The binder covers a surface made of an exposed strand and the neighbouring helix of its target, a Roadblock/LAMTOR2 domain-containing protein. It is a minibinder of 91 residues. Nothing here has been tested in the lab: the structures and all effects on binding are computed.

Target sequence: MDEVLKEILRLEHSKGALVVGRDGLVISSVGMVDLDIDTVGALASSTLGTTEVLGEEAKLGKLDQIILQYKDGIALVQIISDEWILFLMGDRSMNIGMARYVIRKVAPKIVESLTKSF

Starting binder sequence: DLVLVVDIIPQPVGEDDYTITFFINLVDEDEDDEDSLEDLENNAIATITAHVNKNGISASLDKLSEEAKEYEDAFLRFAREQAEILLEPLQ

Modelled complex:
């Protein structure tokens, strides 16, 4: 699991990644120095939940990704399966297009690893 | 198939004042093109601004596409709810 997450962090300017359940429970993390991982997991889960409600109420279809742009960094909240969310953060120089590409490439490996563990 | 992609930009604008801008996008899930942040912001079907201050949270629509017009209240409710979530860890 952690080795698959480390593959994502090869992306230039990335700083940390979490795999989080839809209930906010953090399953795995890499590179999340100086951060409250449980708080970040809950933020990711809650942000995704309200956005999915929007998608349903406004007939927008399935939520794929949420991008959070802060002054000092960028975070991505990506749905990778019915049960799991990937949270990726980096500095303002992180290329979002490359981040989305890397996540889509690695996400099936993460889901497969989680399925085999349970 | 189109999927929902949401871009969120919180900005402190004062001591306890925040502005949060939401860009709502529908993106072709099978598209191989690299979408930039500028593309997501220019092509949004809806754009909402939430203002958070000592008086509470308010939201307004900056842009709403014709096909999304009937769902105005859903976008505004989302922006207010999401603003509450984002501000908790921002302190």
């Amino acid at each position: 699991m952690d080795e698959v997450l480390k593959e994502i962090l090869r992306l230039e300017h990335s700083k940390g990644a979490l795999v989080v359940g839809r209930d906010g429970l953090v399953i795995s993390s890499v590179g999340m120095v100086d951060l409250d991982i449980d708080t970040v997991g809950a933020l990711a889960s809650s942000t995704l939940g309200t956005t999915e409600v929007l998608g349903e109420e406004a007939k927008l279809g399935k939520l794929d990704q949420i991008i959070l742009q802060y002054k000092d960094g960028i975070a991505l909240v990506q749905i990778i399966s019915d049960e799991w969310i990937l949270f990726l953060m980096g500095d303002r120089s992180m290329n979002i297009g490359m981040a989305r590409y890397v996540i889509r490439k690695v996400a099936p490996k993460i889901v497969e690893s989680l399925t085999k563990s349970f | 198939d189109l999927v929902l992609v949401v871009d969120i930009i919180p900005q402190p604008v004062g001591e306890d004042d925040y502005t949060i801008t939401f860009f709502i996008n529908l993106v072709d899930e099978d598209e191989d093109d690299e979408d930039s942040l500028e593309d997501l912001e220019n092509n949004a079907i809806a754009t909402i601004t939430a203002h958070v201050n000592k008086n509470g949270i308010s939201a307004s629509l900056d842009k709403l596409s014709e096909e999304a017009k009937e769902y105005e209240d859903a976008f505004l409710r989302f922006a207010r709810e999401q603003a509450e979530i984002l501000l908790e860890p921002l302190q």

In the starting model, the binder's first strand pairs backbone to backbone with the target strand running from Gln65 to Tyr70. The binder's second helix lies along the target helix bearing Ser46, Thr47, Thr50, Thr51 and Leu54. Each trial alters the best design so far, called the template, and is compared with it.

## Trial 1: positions 78 and 82

Does the F78H/Q82T variant enhance binding to the target? Yes, it is predicted to, and it becomes the template.

Both positions lie in the binder's second helix. Phe78 rests against the target's Thr50, Thr51 and Leu54; His78 keeps these contacts and adds a hydrogen bond to Thr51. Gln82 hydrogen-bonds to the target's Thr47 and Thr50, while the shorter Thr82 keeps only the bond to Thr50. A polar ring and a compact hydroxyl plausibly suit this threonine-rich face, though neither change can be credited alone.

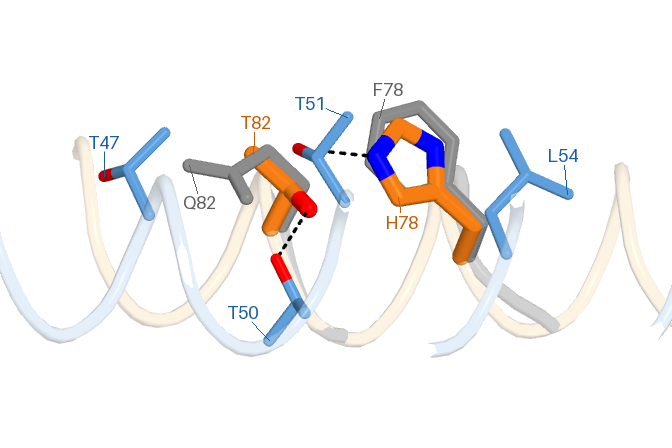
F78H/Q82T beside the target's Thr47, Thr50, Thr51 and Leu54, with old side chains in gray, new ones in orange and target residues in blue. Throughout, dashed lines are the polar contacts of just the one model drawn; the text counts only contacts that most of the models share.

## Trial 2: positions 5 and 71

V5Y/Y71N: keep or toss? Toss; predicted binding worsens.

Val5, on the binder's first strand, only grazes the target. Tyr5 reaches the target's Asp64, Gln65 and Arg100 and hydrogen-bonds to Asp64. In a binder loop, Tyr71 covers the target's Ala58 and Lys59, but Asn71 touches only Ala58. Losing the ring may cost more than the new contacts repay, or Tyr5 may itself fit poorly.

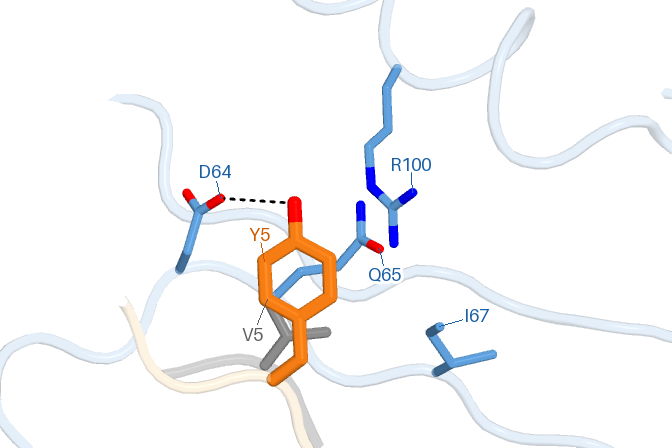
V5Y with the target's Asp64, Gln65, Ile67 and Arg100.

## Trial 3: position 9

In which direction does I9P shift affinity? Downward, the model predicts.

Ile9, in the binder's first strand, leans on the target's Gln69, and Pro9 loses that contact. The start of the strand also shifts, with the binder's Leu4 giving up its backbone bond to the target's Lys62 and its contact with Leu60. Proline has no backbone NH and restricts the chain's shape, so it probably distorts the pairing strand.

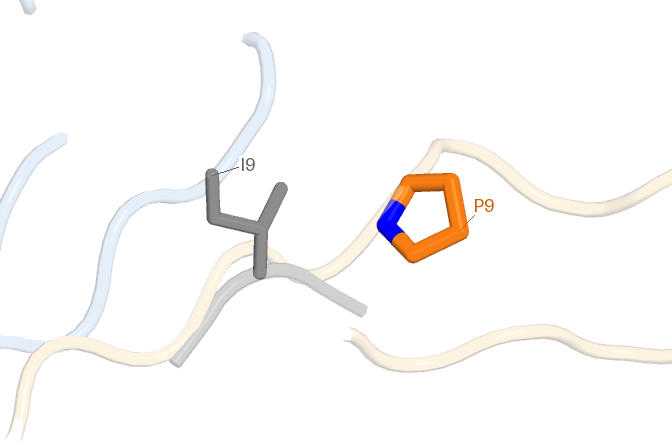
I9P, with the old binder laid onto the new pose and no target residue near enough to draw.

## Trial 4: positions 71 and 85

Does Y71H/I85R strengthen binding? No, it reduces predicted binding.

The binder's His71 stays against the target's Ala58 and hydrogen-bonds to the backbone of Glu57, but loses tyrosine's contact with Lys59. In the binder's second helix, Ile85 touches the target's Ser46, and Arg85 extends to Thr50 as well. Either the smaller ring or the long, charged arginine could be responsible.

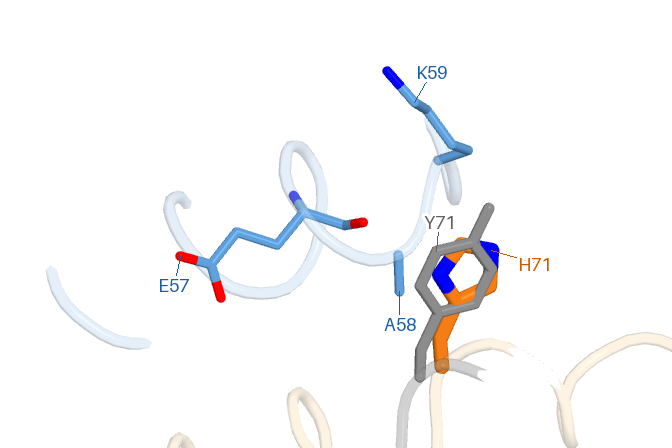
Y71H with the target's Glu57, Ala58 and Lys59.

## Trial 5: position 30

Is D30E one to keep or to toss? Either; computed binding is essentially unaffected, and the template stands.

This binder loop position makes no lasting contact with the target as aspartate or as glutamate. Lengthening the side chain preserves its charge and brings no partner within reach.

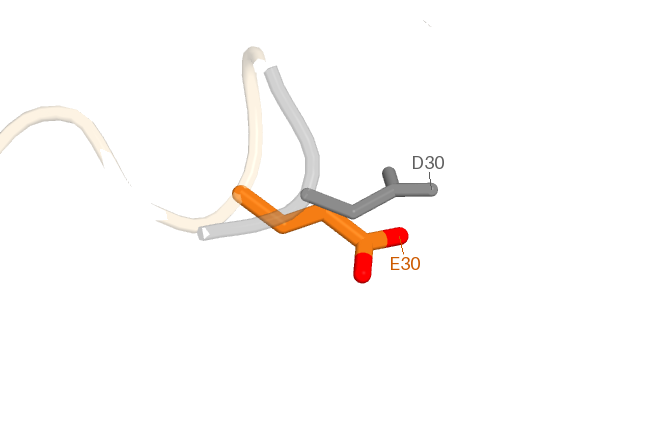
D30E, with no target residue close enough to show.

## Trial 6: position 33

Which way does D33E move affinity? Neither way; predicted affinity is about the same, so Asp33 stays.

Neither Asp33 nor Glu33, in the same binder loop, holds on to the target. The neighbouring Asp32 loses a salt bridge to the target's Arg104 without evident cost, which suggests that this ion pair contributes little.

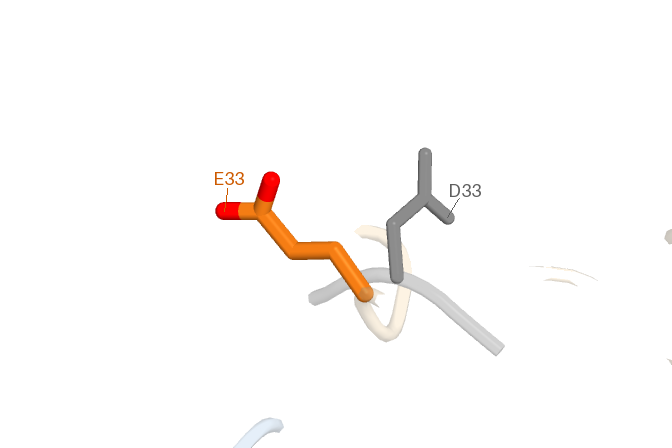
D33E, with no target residue in drawing range.

## Trial 7: position 75

Does F75Y improve binding? No, modelled binding is practically unaltered, and the change is not adopted.

Phe75, in the binder's second helix, sits on a hydrophobic patch formed by the target's Leu54, Ala58 and Leu60. Tyr75 covers the same residues. The shared ring appears to do the work, while the added hydroxyl finds no hydrogen bond on the target.

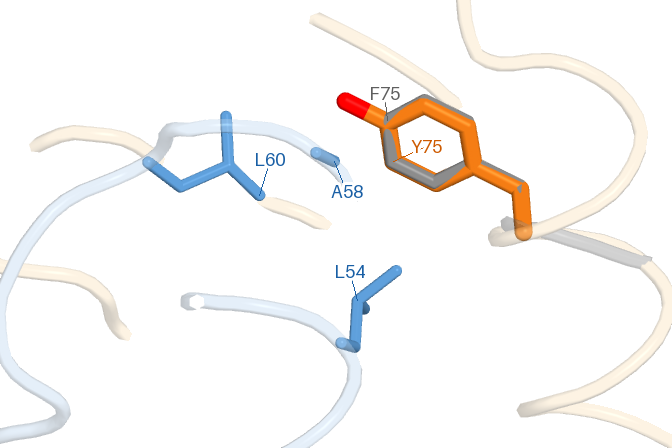
F75Y with the target's Leu54, Ala58 and Leu60.

## Trial 8: position 85

I85A: keep or toss? Toss; binding is expected to weaken.

Like Ile85, the binder's Ala85 touches the target's Ser46, and a few contacts even appear elsewhere, so the pattern of contacts does not explain the drop. A methyl group buries much less surface than isoleucine, and may leave the two helices less snugly fitted.

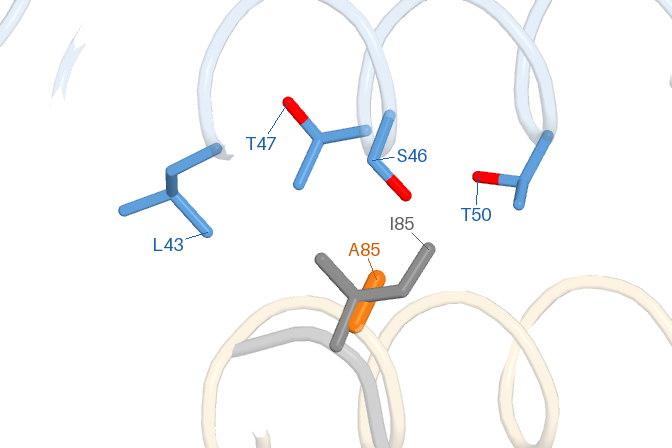
I85A with the target's Leu43, Ser46, Thr47 and Thr50.

## Trial 9: position 7

Does D7I push affinity up or down? Neither; the prediction hardly moves, and the template is retained.

Asp7, in the binder's first strand, hydrogen-bonds to the target's Gln69. Ile7 rests against the target's Ile67 instead, and the binder's Glu41 also loses its bond to Gln69. Hydrophobic contact may compensate, or those bonds may be worth little.

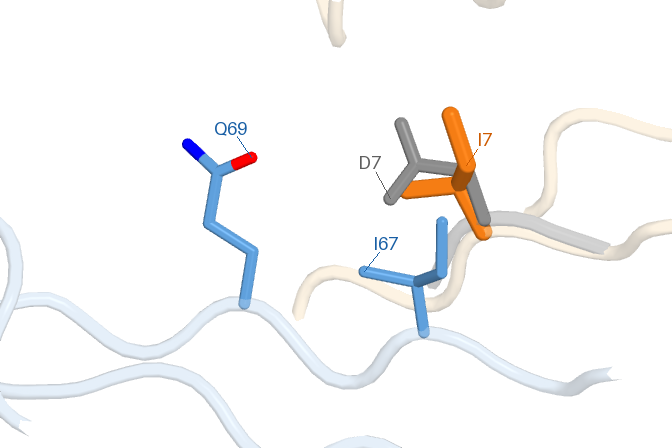
D7I with the target's Ile67 and Gln69.

## Trial 10: position 7

Does D7N enhance binding? No, predicted binding stays much as it is, and Asp7 remains.

The binder's Asn7 also trades the bond to the target's Gln69 for contact with Ile67, and the binder's Glu41 again lets go of Gln69. Since acidic, neutral polar and hydrophobic residues fare alike here, these side-chain hydrogen bonds seem dispensable.

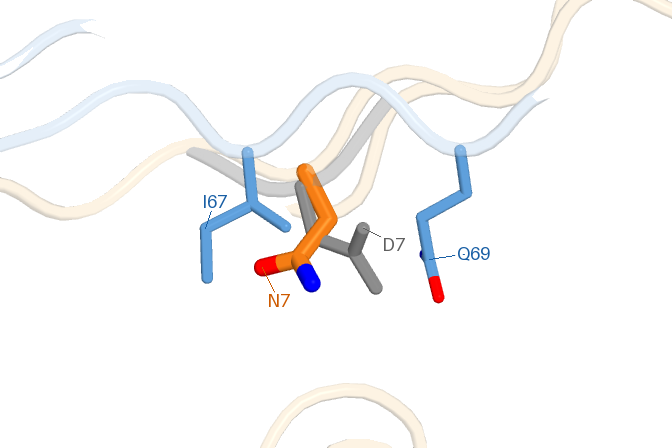
D7N with the target's Ile67 and Gln69.

## Trial 11: position 8

Should I8F be kept or tossed? Tossed; predicted binding is far worse.

Ile8, in the binder's first strand, nestles against the target's Ile66 and Leu68 while its backbone bonds to Ile67 and Gln69. Phe8 retains all of this, so lost contacts are not the explanation. A likely reading is that the rigid ring is too bulky for the space between the target's strand and helix.

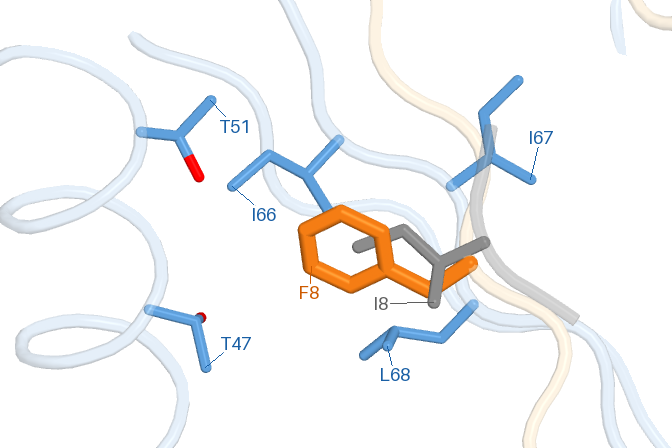
I8F with the target's Thr47, Thr51, Ile66, Ile67 and Leu68.

## Trial 12: position 3

Where does V3N take affinity? In neither direction, by prediction, so the template keeps Val3.

Near the start of the binder's first strand, valine and asparagine both lie against the target's Asp64. This spot at the rim is probably exposed enough to accept a small side chain whether polar or nonpolar.

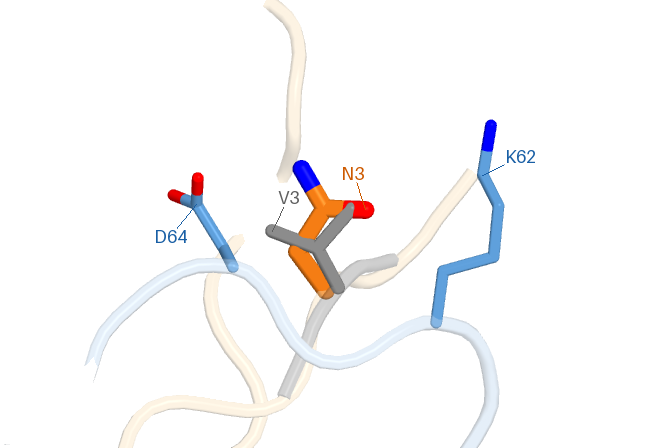
V3N with the target's Lys62 and Asp64.

## Trial 13: position 10

Does P10I enhance binding? Yes, the model predicts that it does, and this variant becomes the template, carrying F78H/Q82T with it.

Pro10, in the binder's first strand, touches the target's Tyr70 but has no backbone NH to donate. Ile10 keeps that contact and forms a backbone hydrogen bond with the target's Gln69, while the binder's Pro12 now meets the target's Lys71. The gain probably comes from extending the strand pairing with a residue well suited to strands.

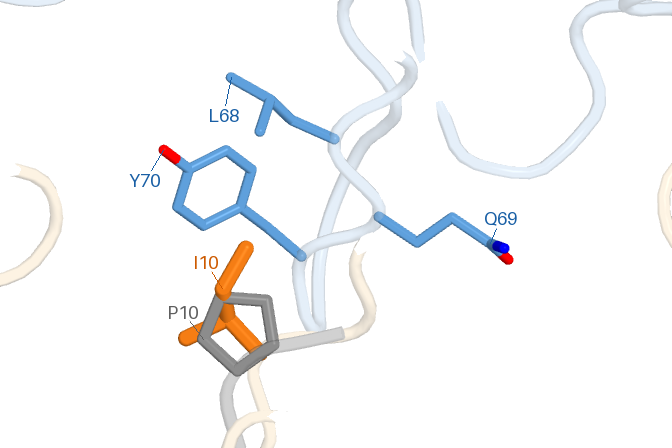
P10I with the target's Leu68, Gln69 and Tyr70.

## Trial 14: position 85

I85M: keep or toss? Toss; computed binding declines.

The binder's Met85 keeps isoleucine's contact with the target's Ser46 and adds Thr50, yet the extra reach does not help. With alanine also worse, and arginine part of a losing pair, the site may prefer a compact, branched side chain to a tiny or a long, flexible one.

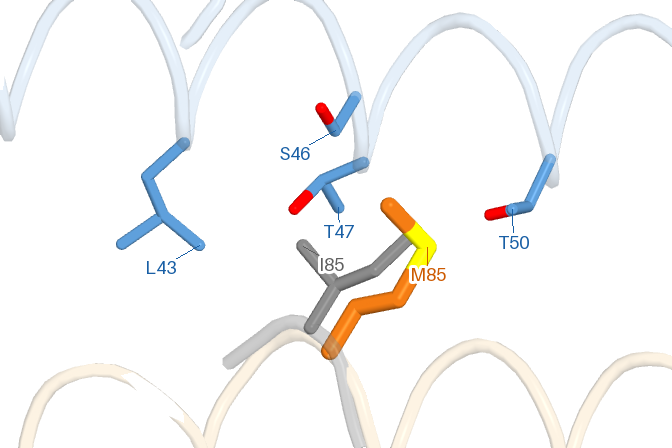
I85M with the target's Leu43, Ser46, Thr47 and Thr50.

## Trial 15: positions 26 and 35

In which direction does L26V/D35E shift affinity? Neither; it is predicted to stay level, and the pair is not carried forward.

On the binder's second strand, Val26 touches the target's Leu60 just as Leu26 does. At binder loop position 35, aspartate and glutamate both merely brush the target's Arg100. The binder's Asp32 gains a salt bridge to that arginine, with no apparent benefit.

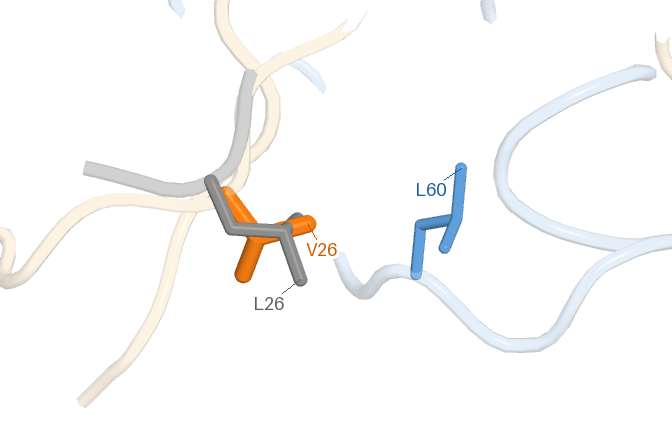
L26V with the target's Leu60.

## Trial 16: position 8

Does I8V strengthen binding? No, modelled binding is about the same, and Ile8 stays.

The binder's Val8 keeps the backbone bonds to the target's Ile67 and Gln69 and the contact with Leu68, but no longer reaches Ile66. The binder's Leu86 and Leu90 pick up contacts with the target's Tyr70, which may offset that. The site seems to tolerate slight shrinkage much better than the bulk of phenylalanine.

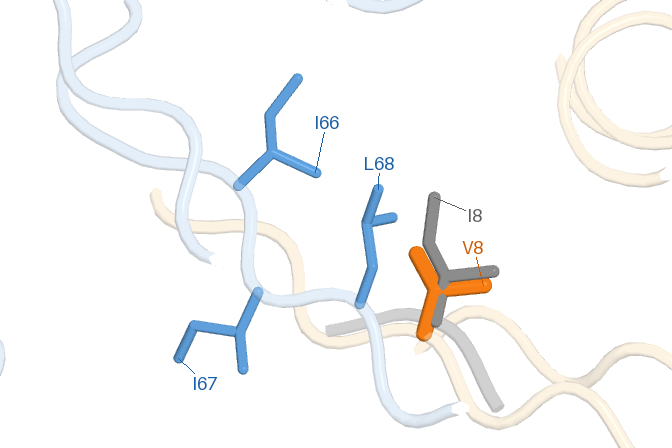
I8V with the target's Ile66, Ile67 and Leu68.

## Trial 17: position 26

L26V by itself: keep or toss? Either; predicted binding is essentially unaffected, and the template is left as it is.

The binder's Val26 again preserves leucine's contact with the target's Leu60, and its Ile24 comes to touch the target's Leu54. Either aliphatic side chain seems sufficient at this edge of the hydrophobic patch.

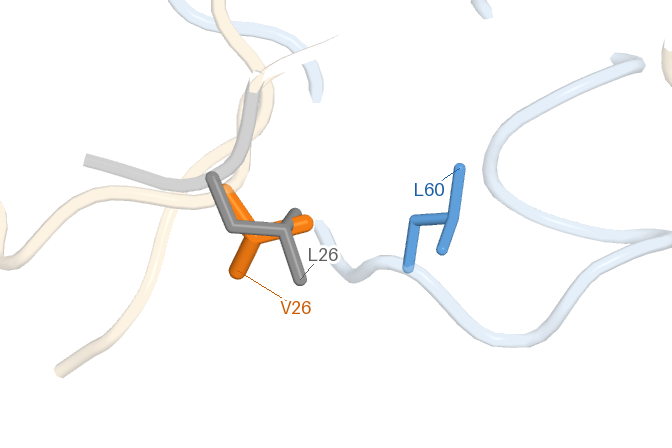
L26V alone, with the target's Leu60.

## The resulting design

The best design overall is the one from trial 13, which combines P10I/F78H/Q82T. It is predicted to bind better than the starting binder, and its interface is modelled with confidence.

Final binder sequence: DLVLVVDIIIQPVGEDDYTITFFINLVDEDEDDEDSLEDLENNAIATITAHVNKNGISASLDKLSEEAKEYEDAFLRHARETAEILLEPLQ

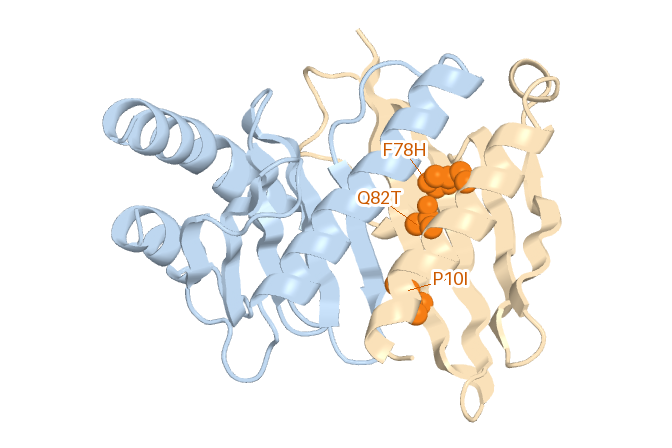
The whole final complex, with the target in pale blue, the binder in pale orange and side chains that differ from the start as orange spheres.

## What does this target want from a binder?

The predictions favor an uninterrupted strand pairing, with the backbone of binder positions 4, 6, 8 and 10 bonded along the target from Lys62 to Gln69. Isoleucine is preferred to proline at both 9 and 10. Position 8 suits a branched aliphatic residue, isoleucine or valine, against the target's Leu68.

Along the target helix, the models favor binder His78 and Thr82 as a pair, hydrogen-bonded to the target's Thr51 and Thr50, with isoleucine at 85 beside the target's Ser46. The patch around the target's Leu54, Ala58 and Leu60 accepts phenylalanine or tyrosine at binder position 75 and leucine or valine at 26. Tyrosine is the cautious choice at 71, although its replacements are only tried alongside other changes.

The substitutions tried at binder positions 3, 7, 30, 33 and 35 make little predicted difference. What the predictions disfavor is proline within the pairing strand, alanine or a long side chain at 85 and, most strongly, a bulky ring at 8.